The target is transcription elongation factor Spt5 from the DPANN group.

Target sequence: MIFIIKVTTNKESRALEMISERAIKNKIKLLSIASPYGLRGYLIIEAKNRDDVEEAAFNLPYVKGIIGKTVSFEEIKSMLKPEMEDFNIKVGDIVEMISDHFKNEKGKVTRIDKKKEEVVVSLLGAAVPIPITVKIDNVRVIRRESEKEDDS

Starting binder: SEEERRRRELREKLKILLREARKRFGYAEEEDPAPFLVDYVESIEDLKRMIRFIEKNLELYPAEFYVQ

Predicted starting complex, target first:
């Protein structure tokens, strides 16, 4: 079973450390404790029963409580998965920058980081390859890789 | 980068340890969410804490899954 622990925002690592130390010291059988990127103010604990999680997290600093509902594997995937796939951006696409830093510059997507909602773009107008990391919201696709013409 | 390589190594070690811990604790599930969650942990310090935690758990609960 998977449990969600509400903790003080920006204190996730400290709370993880405290829960882990108590579980070891008091021999509380927890399978895993995670502080996933993108879920600020929460920890995820996998254990066989709620009583073990409650004992491990009881009366600790920064721990606000245990969410009353356990979560399924599909719910975890949905919680951690950003809506980046809705942008329909793929490696090899030609994109145009729409932010002030490189507004109207064009580049080829060389890497996509869905966790950070960023893309690495190699500028097309530069004499040398210049990789720029930008937020996905700051680019738009103008040519798909499937219409490949000079991909090198 | 050096940090990206280090993070990858820690994630792989953590996945191996979690697989071993599932066997020892008799935690048989159709799907294992832990390897999925590990890929979403970015802090090297948190990865180290998770590894240390599992390593200590494996020391505390040896070989209980062979009761057949």
């Amino acid at each position: 079973m998977i449990f969600i622990i509400k903790v003080t925002t920006n204190k996730e690592s400290r709370a993880l450390e405290m829960i882990s130390e108590r579980a070891i010291k008091n021999k509380i059988k927890l399978l895993s404790i995670a502080s996933p990127y993108g879920l600020r103010g929460y920890l995820i604990i996998e254990a066989k029963n709620r009583d073990d999680v409650e004992e491990a997290a009881f009366n600790l600093p920064y721990v606000k409580g245990i969410i009353g509902k356990t979560v399924s594997f599909e719910e975890i995937k949905s919680m951690l998965k950003p809506e980046m796939e809705d942008f329909n951006i793929k490696v090899g696409d030609i994109v145009e920058m729409i932010s002030d830093h490189f507004k109207n510059e064009k580049g080829k997507v060389t890497r996509i980081d869905k966790k950070k909602e960023e893309v690495v773009v190699s500028l097309l107008g530069a004499a040398v390859p210049i990789p720029i990391t930008v937020k996905i919201d700051n680019v738009r696709v103008i040519r798909r890789e499937s219409e490949k013409e000079d991909d090198s | 980068s050096e940090e990206e390589r280090r993070r990858r190594e820690l994630r792989e070690k953590l996945k191996i340890l979690l697989r071993e811990a599932r066997k020892r604790f008799g935690y048989a599930e159709e799907e294992d969410p832990a390897p999925f969650l590990v890929d979403y942990v970015e802090s090297i310090e948190d990865l180290k804490r998770m590894i240390r935690f599992i390593e200590k758990n494996l020391e505390l609960y040896p070989a209980e899954f062979y009761v057949q």

Every structure and outcome here is a computed view of the interface, and none comes from a lab measurement.

The first mutant is p.Tyr61Phe. The binder's Tyr61 sits in a loop, resting on target Lys29 and hydrogen bonding to the backbone of target Lys27. The mutation is predicted to be beneficial, and this mutant becomes the running best. Phe61 gives up the hydrogen bond but stays against Lys29, which suggests that the ring is the useful part.

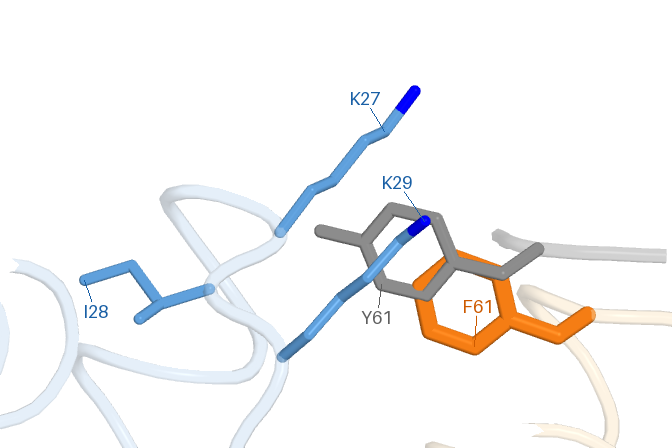
Binder p.Tyr61Phe beside target Lys27, Ile28 and Lys29, with the old side chain gray, the new one orange and target residues blue. Only one of the repeated predictions is pictured each time, with dashes for its possible hydrogen bonds; a bond that most other predictions lack is treated as absent in the text.

Next comes p.Tyr27His/p.Arg49Met. Loop residue Tyr27 touches target Leu31, Glu46 and Lys48 and hydrogen bonds to the target backbone at Ala47 and Lys48, while Arg49 in helix 3 meets target Leu16. The pair is predicted to destabilize the complex and is dropped. The mutant cannot be placed reliably, so its contacts are unknown and neither mutation can be singled out.

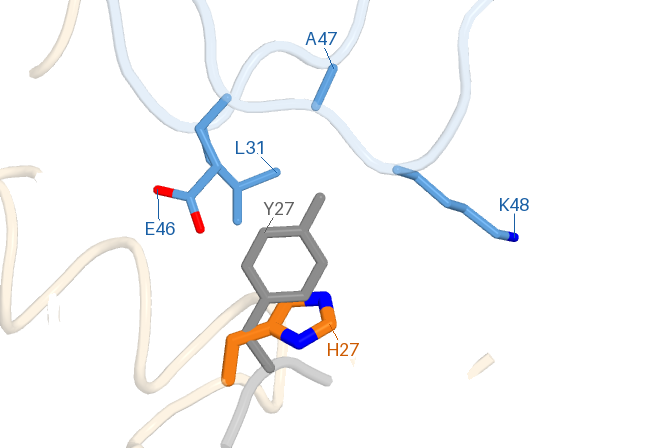
Binder p.Tyr27His with target Leu31, Glu46, Ala47 and Lys48.

In helix 3, p.Asn57Tyr replaces a side chain that hydrogen bonds to the backbone of target Leu30. It is predicted to be strongly deleterious, so Asn57 stays. No trustworthy bound structure emerges, but a bulky ring probably cannot stand in for a small amide so close to the target's main chain.

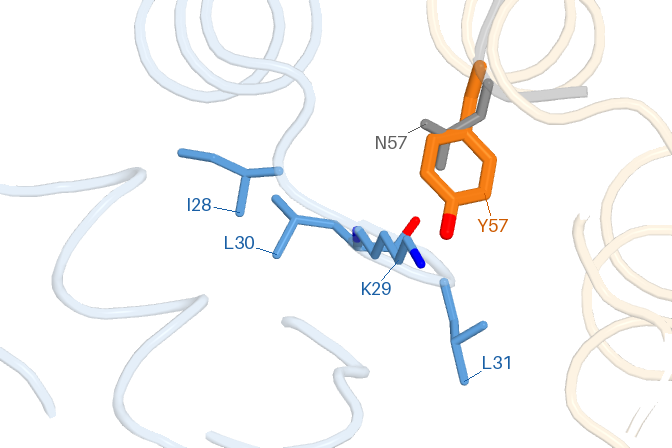
Binder p.Asn57Tyr near target Ile28, Lys29, Leu30 and Leu31.

The mutation p.Glu31Asp shortens a binder loop residue that only grazes target Glu46. The prediction is a less stable complex, and the running best is unchanged. The mutant's position on the target is uncertain, and so faint an original contact does not explain the loss.

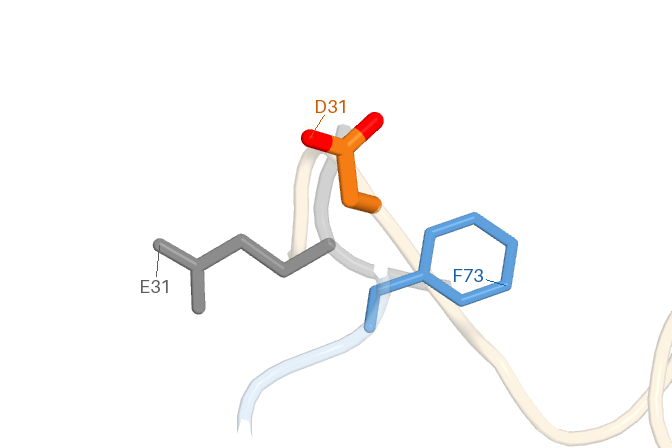
Binder p.Glu31Asp shown with target Phe73.

With p.Ile54Thr, a helix 3 residue at the fringe of target Leu31 and Ser32 becomes smaller and more polar. This is predicted to stabilize the complex and is carried forward. Thr54 makes no consistent target contact, but binder Glu31 now meets target Phe73, and binder Asp46 hydrogen bonds to target Ser35. The benefit may be indirect, through a shift in how the binder sits.

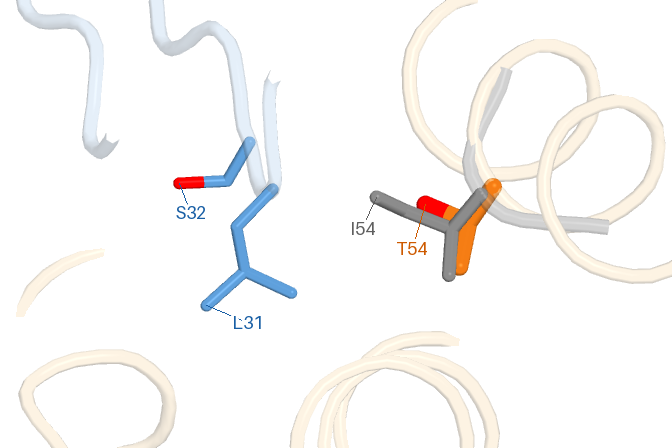
Binder p.Ile54Thr next to target Leu31 and Ser32.

One position earlier, p.Phe53Leu removes a ring lodged among target Ser20, Ala23, Ile24, Leu30 and Ile33. A large benefit is predicted, and Leu53 joins the running best. Leucine reaches only Ser20, Ile24 and Ile33, yet binder Leu37 gains target Ala34, and binder Arg49 forms a salt bridge with target Glu17. Although some packing is lost elsewhere, the smaller hydrophobic side chain may let the helices settle more comfortably.

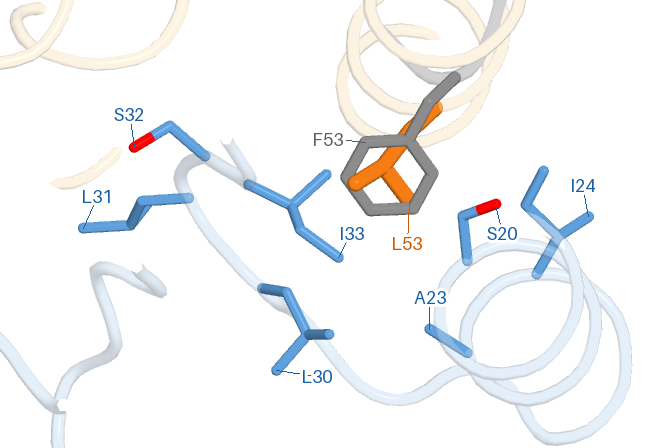
Binder p.Phe53Leu among target Ser20, Ala23, Ile24, Leu30 and Ile33.

The double mutant p.Pro33Trp/p.Phe61Val alters Pro33 in helix 2, which lies against target Ile2, Glu46 and Phe73, and Phe61, which now spans target Lys27, Ile28 and Lys29. It is predicted to be deleterious and is set aside. Trp33 adds target Ile44 and a hydrogen bond to Glu46, whereas Val61 retains only Lys29, and binder Glu64 loses its salt bridge to that lysine. Either the bulk at 33 or the thinner coverage at 61 could be responsible.

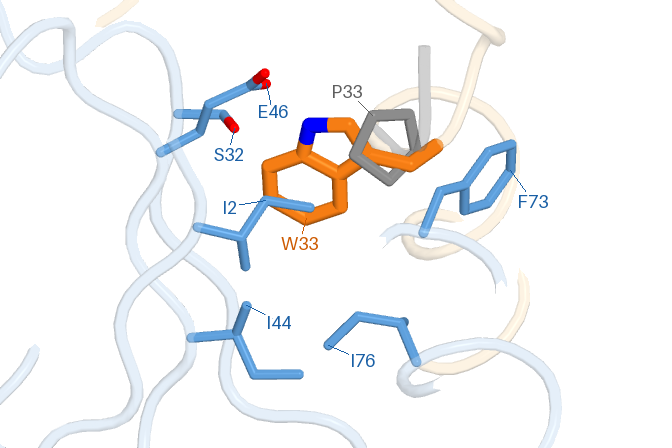
Binder p.Pro33Trp facing target Ile2, Ile44, Glu46 and Phe73.

In p.Glu31Tyr/p.Leu53Met, the outgoing Glu31 touches target Phe73, and Leu53 touches target Ser20, Ile24 and Ile33. The combination is predicted to be neutral, leaving the running best as it is. Tyr31 still meets Phe73, and Met53 extends to target Leu30 and Ser32 as well. Both swaps may be tolerated, or their effects may cancel.

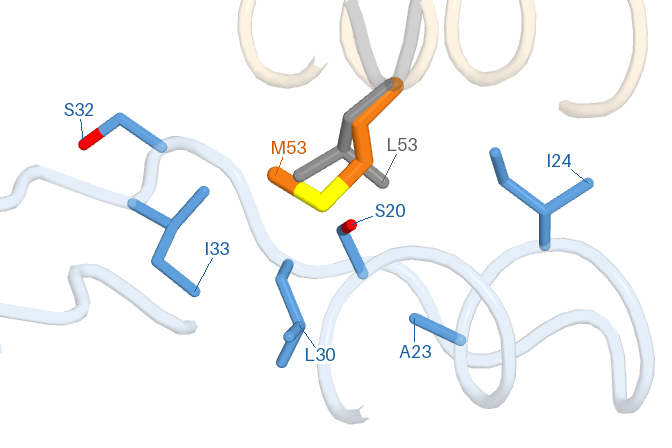
Binder p.Leu53Met with target Ser20, Ile24, Leu30, Ser32 and Ile33.

The mutant p.Tyr27Phe/p.Leu37Met changes Tyr27, currently against target Leu31 and Lys48, and Leu37 of helix 2, nestled among target Ala34, Ile44 and Ile76. Together they are predicted to destabilize the complex, and neither is kept. Both new residues hold those partners and Phe27 adds target Glu46, but binder Phe25 loses target Lys29 and binder Phe61 loses target Ile28. A subtle change in fit is plausible, though this pair alone cannot reveal its source.

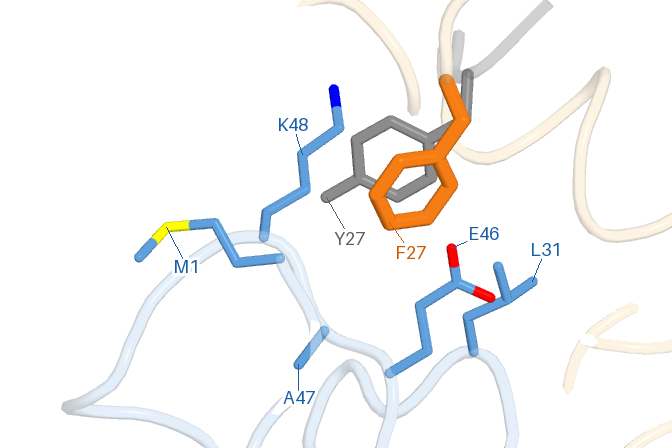
Binder p.Tyr27Phe alongside target Met1, Leu31, Glu46, Ala47 and Lys48.

Two rings become aliphatic in p.Phe25Ile/p.Phe61Leu. Phe25 in helix 1 covers target Lys29 and Leu31, and Phe61 lies along target Lys27 to Lys29. This mutant is predicted to be deleterious, so both phenylalanines remain. Ile25 scarcely reaches Leu31, Leu61 has no lasting hold on the target, and binder Tyr27 also slips off Leu31. The replacements seem to lack the reach and flat faces needed to cover this stretch.

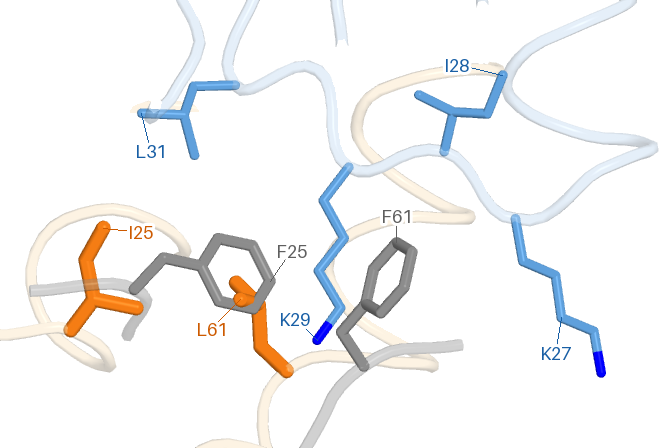
Binder p.Phe25Ile/p.Phe61Leu around target Lys27, Ile28, Lys29 and Leu31.

With p.Phe25Val/p.Leu60Gln, the ring over target Lys29 and Leu31 is replaced along with a helix 3 leucine that just brushes target Ile24. The complex is predicted to be destabilized, and the pair is discarded. Gln60 hydrogen bonds to the backbone of Ile24, but Val25 has no dependable target contact. This fits a need for a large side chain at 25, although that position has not been changed alone.

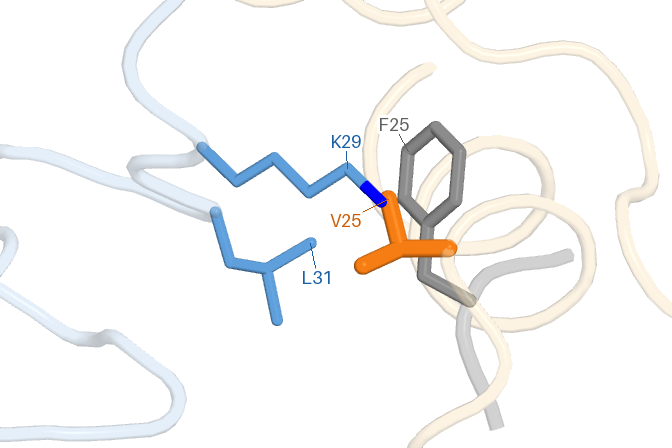
Binder p.Phe25Val opposite target Lys29 and Leu31.

The mutant p.Glu31Trp/p.Pro33Ile changes two binder residues that share target Phe73, with Pro33 also touching target Ile2 and Glu46. It is predicted to destabilize the complex severely and goes no further. There is no reliable bound arrangement to inspect. Crowding near Phe73 or the loss of proline's backbone constraint could each contribute.

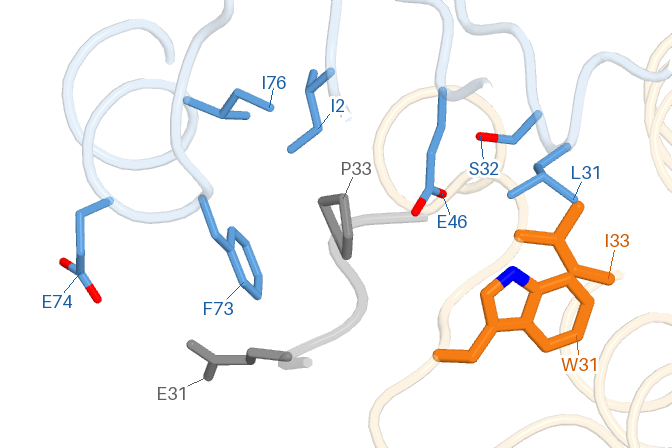
Binder p.Glu31Trp/p.Pro33Ile laid onto the earlier design's pose, near target Ile2, Glu46, Phe73 and Ile76.

In p.Pro35Ala/p.Arg49Val, Pro35 of helix 2 has no regular target partner, while Arg49 leans on target Leu16 and forms a salt bridge with target Glu17. The pair is predicted to be beneficial, and both mutations enter the running best. Ala35 remains out of contact and Val49 keeps only Leu16, on which binder Asp46 and Met50 now also close. Binder Asp32 is no longer near the like charge of target Glu46. Tighter packing, less repulsion or a more regular helix 2 might outweigh the lost salt bridge, but the credit cannot be divided.

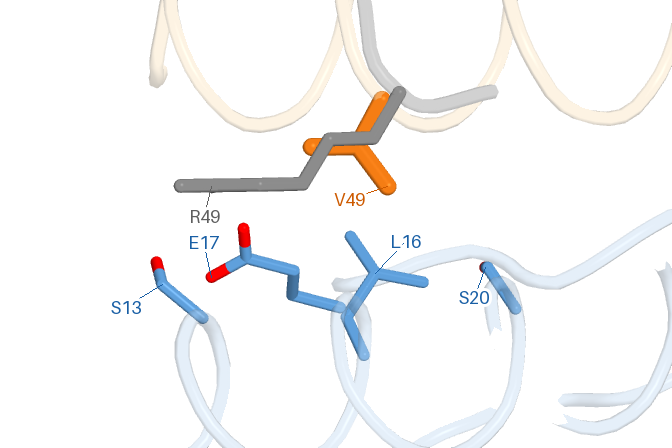
Binder p.Arg49Val beside target Ser13, Leu16, Glu17 and Ser20.

Back in helix 1, p.Ala21Leu enlarges a residue that hardly reaches target Leu31. The predicted effect is neutral, and Ala21 is retained. Leu21 does settle against Leu31, but binder Arg22, Phe25 and Tyr27 already surround that residue, so more coverage may add little.

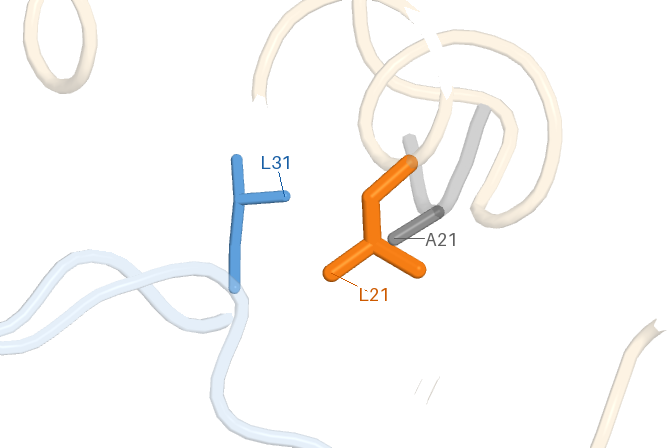
Binder p.Ala21Leu and target Leu31.

Next door, p.Arg22Leu replaces an arginine that rests on target Leu31 and forms a salt bridge with target Glu46. The mutation is predicted to be highly deleterious and is rejected. Leu22 preserves the Leu31 contact without the bridge. Binder Asp32 again approaches Glu46, and binder Tyr27 loses target Glu46, Ala47 and its hydrogen bond to the Lys48 backbone. The arginine's positive charge probably helps organize this acidic corner.

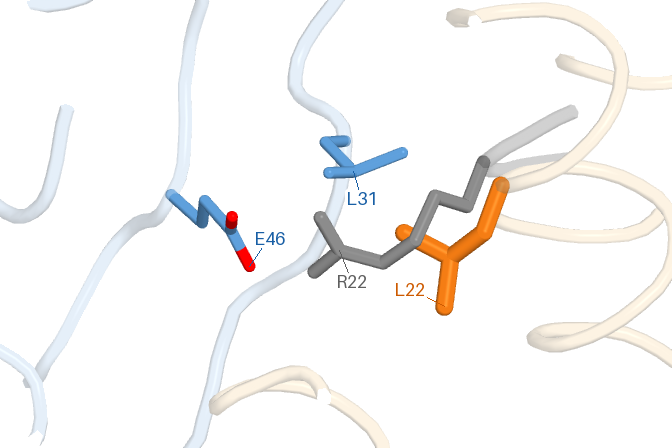
Binder p.Arg22Leu with target Leu31 and Glu46.

The mutation p.Met50Arg puts a charge in helix 3 where methionine lies on target Leu16, Ile33 and Ala34. Strong destabilization is predicted, so Met50 stays. Arg50 keeps Ile33 and Ala34 and hydrogen bonds to the Ile33 backbone, but leaves Leu16, while binder Asp46 loses target Leu16 and Ser35. The new bond likely cannot repay the cost of placing a charge on a hydrophobic patch.

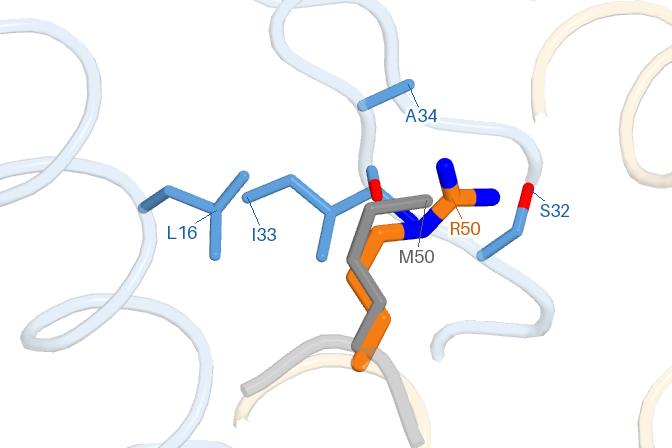
Binder p.Met50Arg against target Leu16, Ser32, Ile33 and Ala34.

Now p.Tyr27Phe appears alone. Tyr27 at this stage contacts target Leu31, Glu46, Ala47 and Lys48 and hydrogen bonds to the Lys48 backbone. Predicted stability is essentially unchanged, and the running best keeps tyrosine. Phe27 has the same packing without the bond, so the hydroxyl looks dispensable. That points to p.Leu37Met as the likelier liability in the earlier pair, though the background has since changed.

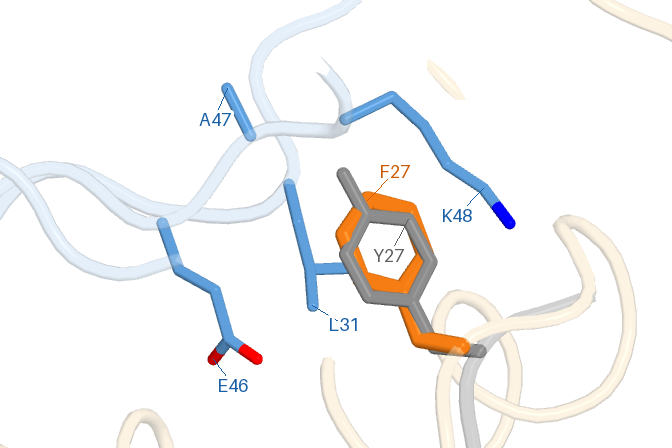
Binder p.Tyr27Phe near target Leu31, Glu46, Ala47 and Lys48.

The mutant p.Pro33Leu changes only the proline that meets target Ile2, Glu46 and Phe73. It is predicted to be deleterious and is not adopted. Leu33 trades Glu46 for target Ile76, binder Glu30 comes near the like charge of Glu46, and binder Tyr27 loses some packing and its hydrogen bond. As with the tryptophan and isoleucine mutants here, a larger residue may disturb a fit that compact, rigid proline supports.

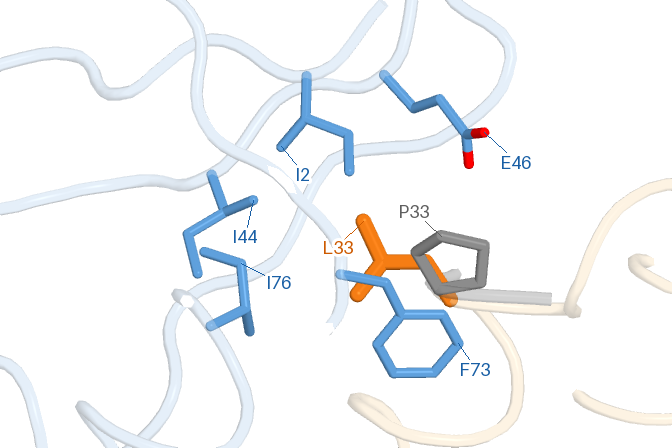
Binder p.Pro33Leu among target Ile2, Ile44, Glu46, Phe73 and Ile76.

The best design overall carries p.Pro35Ala/p.Arg49Val/p.Phe53Leu/p.Ile54Thr/p.Tyr61Phe and is predicted to form a much more stable complex than the starting binder, with a confidently modelled interface.

Final binder: SEEERRRRELREKLKILLREARKRFGYAEEEDPAAFLVDYVESIEDLKVMIRLTEKNLELFPAEFYVQ

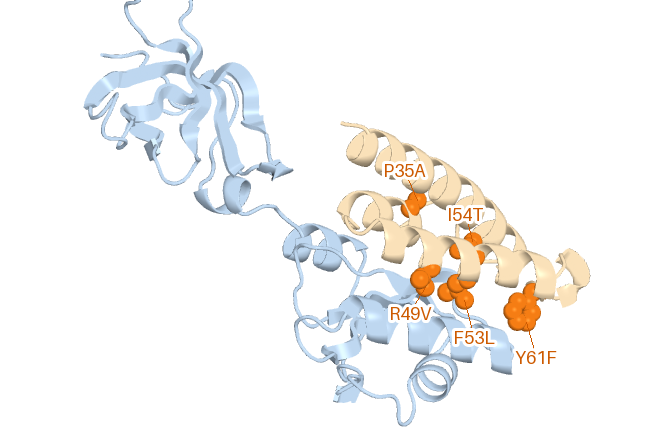
The whole final complex, with the target pale blue, the binder pale orange and side chains that differ from the start as orange spheres.

Against Spt5, the predictions favor well-fitted hydrophobic side chains supported by a few polar anchors. On binder helix 3, that means methionine at 50 over target Leu16, Ile33 and Ala34, leucine in preference to phenylalanine at 53, threonine at 54, and asparagine at 57 to bond with the backbone of target Leu30. Valine at 49 is favored together with alanine at 35.

Around target Lys29, Leu31 and Glu46, the predictions favor a positive charge at binder 22 and, on evidence mostly from paired mutations, phenylalanine at 25 and 61 and either tyrosine or phenylalanine at 27. Helix 2 does best with Pro33 and probably Leu37. Its Phe36 and Tyr40 also pack against the target, though neither is varied.

The changes to avoid are removing the charge at binder 22, adding one at 50, enlarging 33 or 57, shortening Glu31 to aspartate and, probably, shrinking the rings at 25 and 61. An extra contact or hydrogen bond does not by itself improve predicted binding, so each side chain is best judged by how the rest of the interface settles around it.